# Shaping an antibody Fv against an HNH nuclease domain-containing protein

The target is an HNH nuclease domain-containing protein from Dorea: MEEAEFPKCRIYLPTARKLQSRNIKIRYKTLRDVSNRFISRKDVRKYIFEQKGKKCYLCGSEKDLQIDHIISVYKGAKEMISCDIINSYGNLMPICRKCNAQKSVEEL

The starting Fv, with its heavy chain (HC) and light chain (LC) each numbered sequentially: VH: QVQLQQPGAELVMPGASVKLSCKASGYTFTNSFMHWVKQRPGEGLEWIGEILTENGETNDNQKFKGKATLTVDKSSSTAYMQLSSLTSEDSAVYYCARVLLDDDNLGAMDYWGQGTSVTVSS VL: DIQMTQSPSSLSASLGGKVTITCKASQDIEKQLAWYQHKPGKGPRLLIHYASTLQPGIPSRFSGSGSGRDYSFSISNLEPVDIATYYCLQYDDGDTFGAGTKLELK

All structures here are computer models, and their binding effects are predicted rather than measured.

## The target's R22–N23 loop and R32

The first variant carries LC Q32D in CDR-L1, and here the mutation sharply lowers predicted binding. In the starting design, which remains the incumbent, Q32 lies against target N23 and hydrogen-bonds to it. The variant cannot be placed reliably on the target, but a shorter side chain that has lost its amide donor plausibly suits N23 less well.

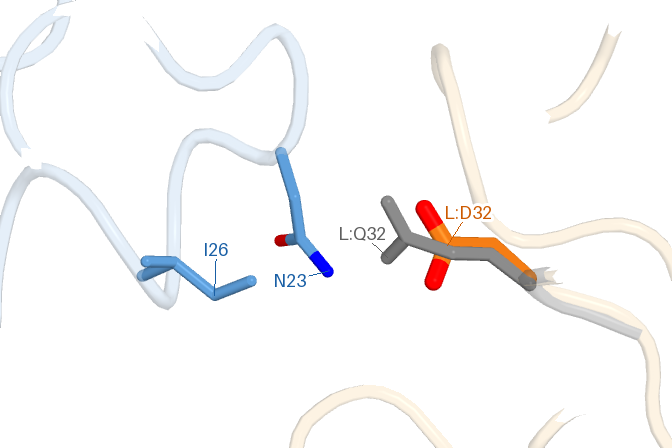
LC Q32D near target N23 and I26, overlaid on the earlier pose, with the old side chain gray, the new one orange and target residues blue. Dashes in these pictures mark polar contacts in a single prediction; the text goes by what most predictions agree on, which may be fewer bonds.

Predicted binding by the variant with HC N31R and LC D92N surpasses that of the incumbent. In CDR-H1, R31 trades a hydrogen bond to target R32 for an uncomfortable meeting of positive charges. In CDR-L3, N92 replaces a salt bridge to target R22 with a hydrogen bond, stays against that arginine, and bonds backbone to backbone with target N23. LC Q27 also gains a hydrogen bond to R22, and the LC Y91 backbone gains one to N23. This network seems the likelier source of the gain, though the mutations are not tested separately. Both carry forward.

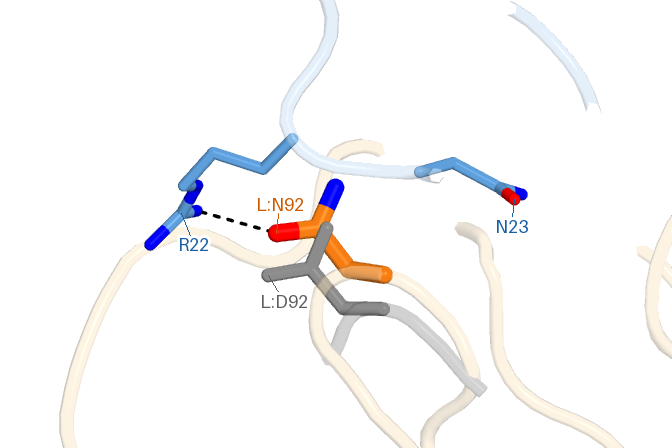
LC D92N with target R22 and N23.

Against the target, HC E54R with LC N92H makes for a worse predicted binder. In the incumbent, E54 of CDR-H2 forms a salt bridge with target R32, while N92 holds the R22–N23 loop. No dependable pose emerges for the variant. Reversing the charge beside R32 could cause repulsion, and a histidine ring may fit the loop poorly.

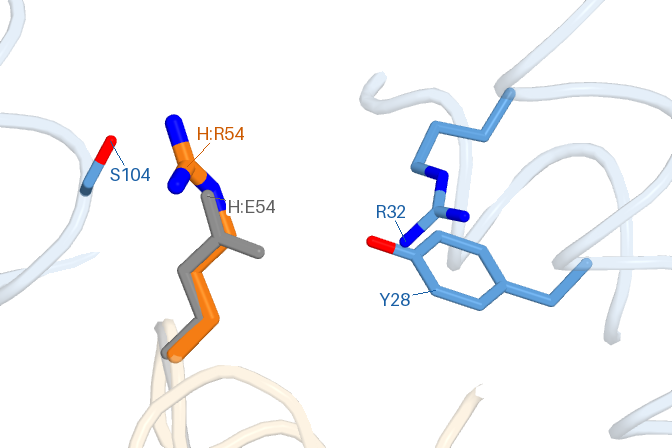
HC E54R with target Y28, R32 and S104.

## CDR-H2 and CDR-L3

With HC E57F and HC N59V in CDR-H2, the Fv is expected to be a poorer binder than the incumbent. E57 hydrogen-bonds to target S72 and rests against target Y74, whereas N59 only grazes target I24, Y74 and K78. The variant's placement is uncertain. Neither hydrophobic side chain can make a hydrogen bond, so losing the link to S72 is one possible cost.

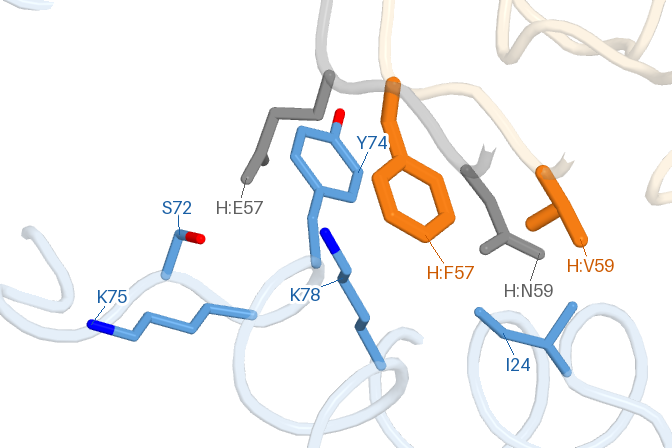
HC E57F and N59V with target I24, S72, Y74, K75 and K78.

The variant combining LC N92Y and LC D93Y is predicted to bind the target far less tightly than the incumbent. Both original CDR-L3 residues lie against target R22, and N92 also hydrogen-bonds to the loop. Tyrosine can stack with arginine, but the model finds no convincing arrangement here. Adjacent rings may crowd a site that accommodates small polar groups.

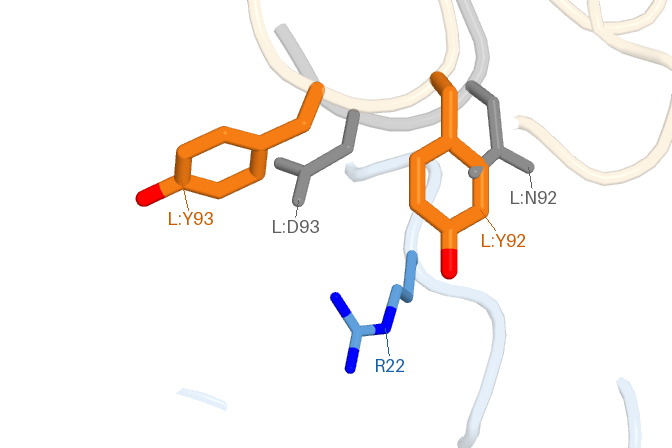
LC N92Y and D93Y with target R22.

With HC E57D applied, computed binding to the target is reduced. Aspartate keeps the charge and the contact with target Y74, but loses the hydrogen bond to target S72. Because this mutation comes alone and removes just a methylene group, it suggests that glutamate's reach matters at this position.

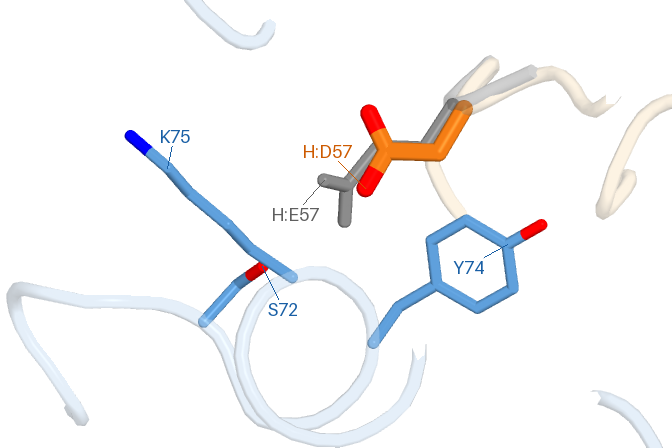
HC E57D with target S72, Y74 and K75.

## CDR-H3 and the surrounding loops

Here HC L106I, in CDR-H3, keeps predicted binding about steady. Leucine sits against target I26 and K29, and isoleucine retains these neighbors while adding target K25. The two side chains match in size and hydrophobicity, so the surface seems to accept either branching pattern. An extra contact need not bring a gain, and the incumbent keeps L106.

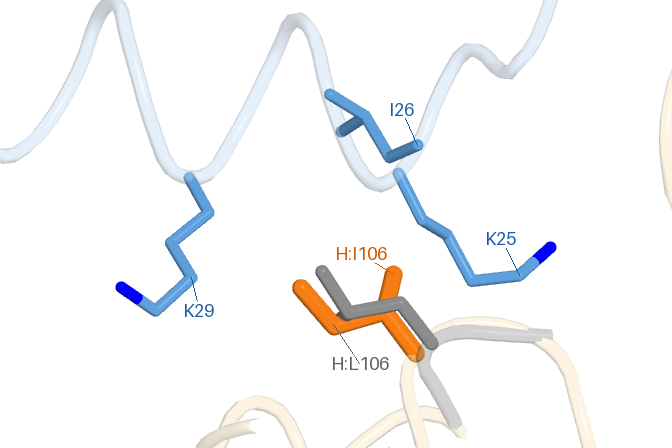
HC L106I with target K25, I26 and K29.

Modelled binding by the variant with LC D28E and LC N92S trails that of the incumbent. In CDR-L1, residue 28 hydrogen-bonds to target R22 through its backbone, and glutamate preserves this. S92 keeps the backbone bond to target N23 but gives up both the hydrogen bond and the close fit with R22. LC Q27 loses its bond to R22 as well. Serine may be too short to hold the arginine, although D28E could share the blame.

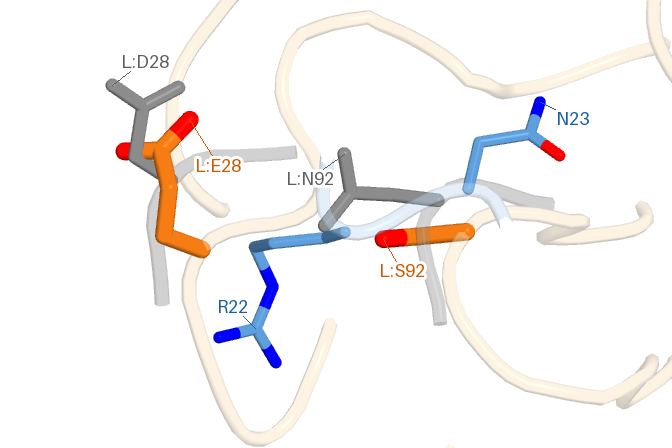
LC N92S and D28E with target R22 and N23.

Against the target, HC D102N with LC D93S makes for an essentially unchanged binder in the prediction. CDR-H3 residue 102 only skims target K29, whether as aspartate or asparagine. At LC 93, serine reduces a close contact with target R22 to a glancing one. Neither acid forms a salt bridge in the incumbent, which may explain why they can be neutralized together. The variant is not carried forward.

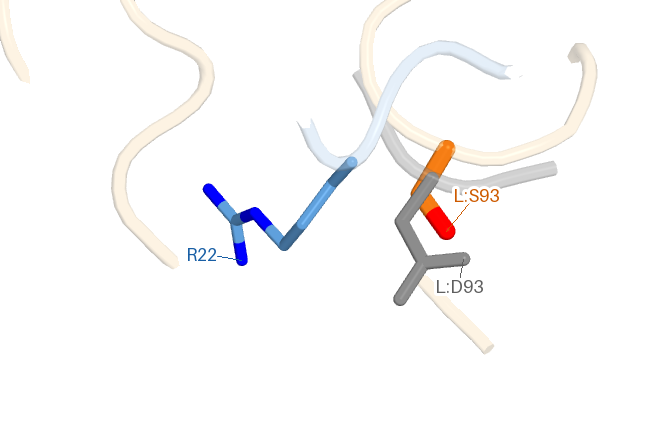
LC D93S with target R22.

With HC E57Y and HC L101G, the Fv is expected to be a far poorer binder than the incumbent. The mutations remove the glutamate that meets target S72 and Y74, along with the CDR-H3 leucine that leans on target Y28. The variant has no trustworthy pose. Glycine would leave Y28 less covered and could loosen the loop, but its effect cannot be separated from that of the tyrosine.

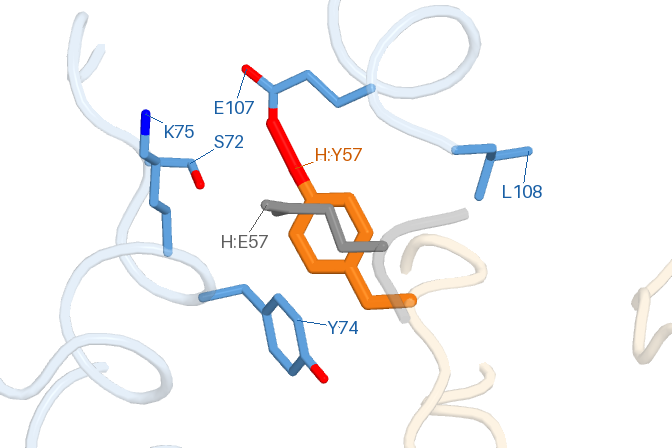
HC E57Y with target S72, Y74, K75, E107 and L108.

## The target helix from K25 to R32

The variant pairing HC G56P with HC G107P is predicted to bind less tightly than the incumbent. CDR-H2 residue 56 has no lasting target contact in either form, while G107 of CDR-H3 just brushes target K25. In the variant the Fv shifts, bringing P107 against target R32. HC R31 no longer sits near that like charge, but HC L106 loses its hold on target I26 and K29. Proline restricts the backbone far more than glycine does, so either mutation could be reshaping its loop.

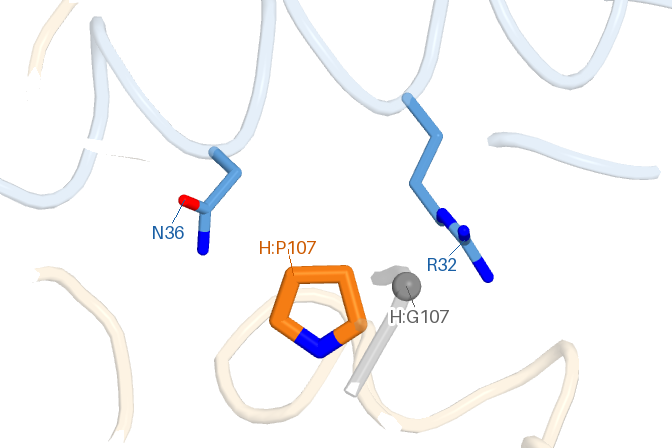
HC G107P with target R32 and N36, with the old binder overlaid on the new pose.

With HC G107Y applied, modelled binding to the target is enhanced. Where glycine hardly reaches target K25, tyrosine settles against both K25 and I26. HC D104 gains a salt bridge with target K29, although HC L106 again leaves I26 and K29. The ring probably covers isoleucine and the hydrocarbon stem of lysine well enough to outweigh that loss. The gain belongs to this mutation alone, and the variant becomes the incumbent.

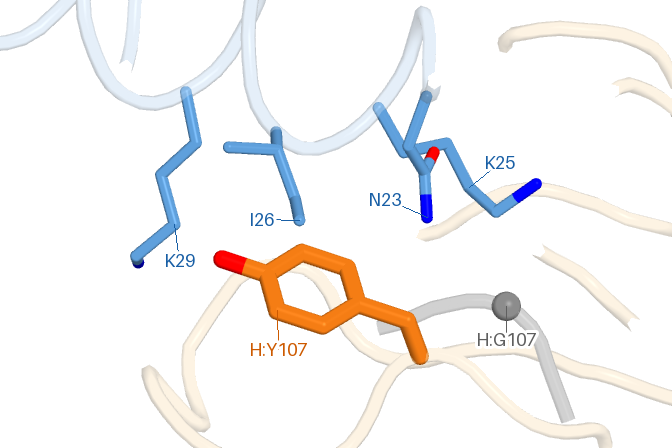
HC G107Y with target N23, K25, I26 and K29.

Here HC N55D and HC Y107V together lower predicted binding greatly. In CDR-H2, residue 55 exchanges a faint contact with target S104 for an equally faint one with target Y74. V107 still meets target I26 but no longer K25, and the salt bridge from HC D104 to target K29 disappears. Valine appears too small to span the patch that tyrosine covers, though the new charge at 55 may contribute.

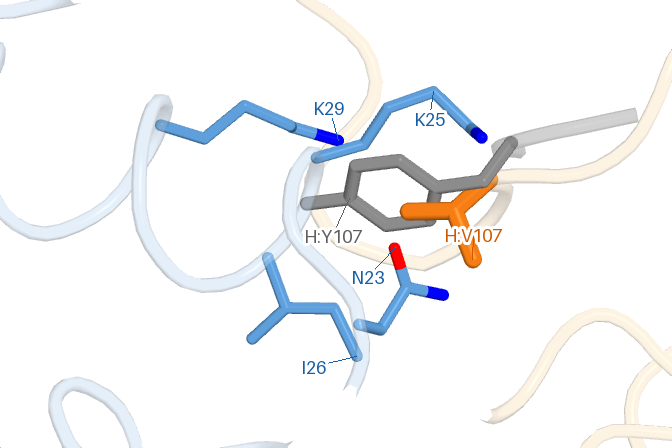
HC Y107V with target N23, K25, I26 and K29.

Computed binding by the variant with HC V99G and LC D28N falls far behind that of the incumbent. V99 of CDR-H3 nestles against target K25, and the D28 backbone hydrogen-bonds to target R22. The variant's binding mode is unresolved. Glycine could leave a gap beside K25, while asparagine could keep the backbone bond but removes a negative charge near an arginine.

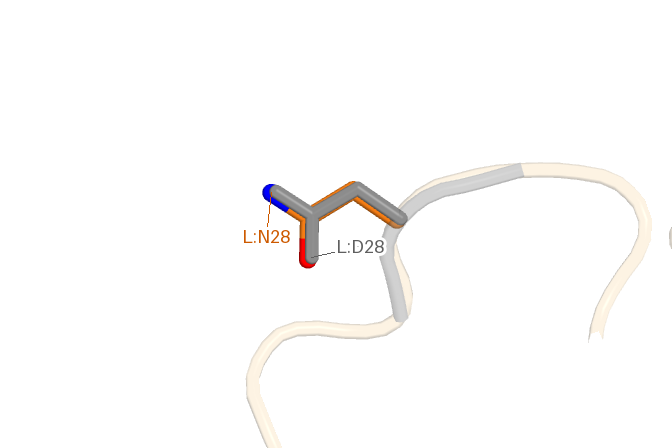
LC D28N overlaid on the earlier pose, with no target residue close enough to draw.

Against the target, HC R31N with LC I29W makes for a better predicted binder. R31 has no persistent target contact in the incumbent, and restoring asparagine recovers the hydrogen bond to target R32. In CDR-L1, I29 also lacks a stable contact, and tryptophan only grazes target R22. Elsewhere, LC D95 gains a salt bridge with target K25. The added polar contacts may explain the gain, but they reveal little about the tryptophan's role, and neither mutation is isolated. Both are kept.

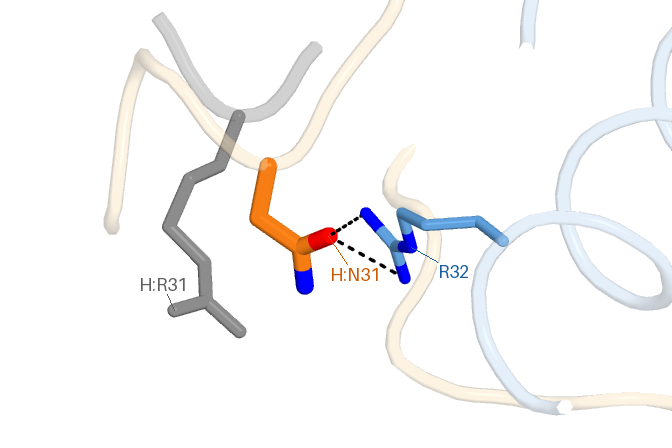
HC R31N with target R32.

## The whole interface

This last variant is the best overall: VH: QVQLQQPGAELVMPGASVKLSCKASGYTFTNSFMHWVKQRPGEGLEWIGEILTENGETNDNQKFKGKATLTVDKSSSTAYMQLSSLTSEDSAVYYCARVLLDDDNLYAMDYWGQGTSVTVSS VL: DIQMTQSPSSLSASLGGKVTITCKASQDWEKQLAWYQHKPGKGPRLLIHYASTLQPGIPSRFSGSGSGRDYSFSISNLEPVDIATYYCLQYNDGDTFGAGTKLELK

It differs from the start by HC G107Y, LC I29W and LC D92N. It is predicted to bind far better, with moderate confidence in the modelled interface.

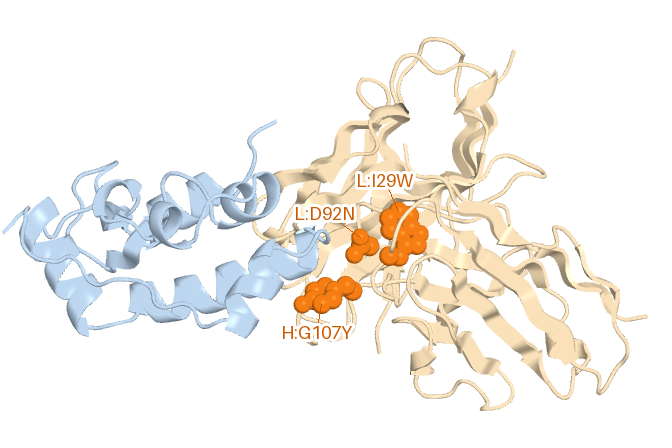
The final complex, with the target pale blue, the binder pale orange and side chains that differ from the start as orange spheres.

Along the target's helix, the predictions favor hydrophobic cover bordered by acids. HC Y107 spans target K25, I26 and K29, and is the clearest single improvement. HC F33, L52, V99 and L101 cover the surface formed by target K25, Y28 and Y74. HC E50 and LC D95 pair with K25, while HC D104 pairs with K29 despite lying near target D33.

At the edges, the predictions favor polar side chains of the right length. The target's R22–N23 loop takes amides at LC 32 and 92, supported by backbone bonds from LC D28 and Y91. Target S72 is best served by glutamate at HC 57, and in the final model HC N31 and E54 hydrogen-bond to target R32 and Y28, respectively.

The predictions argue against shortening HC E57 or placing aspartate at LC 32. With less certainty, since these mutations come in pairs, they also disfavor arginine near target R32, rings at HC 57 or LC 92, prolines in place of the loop glycines, and shrinking HC V99, L101 or Y107.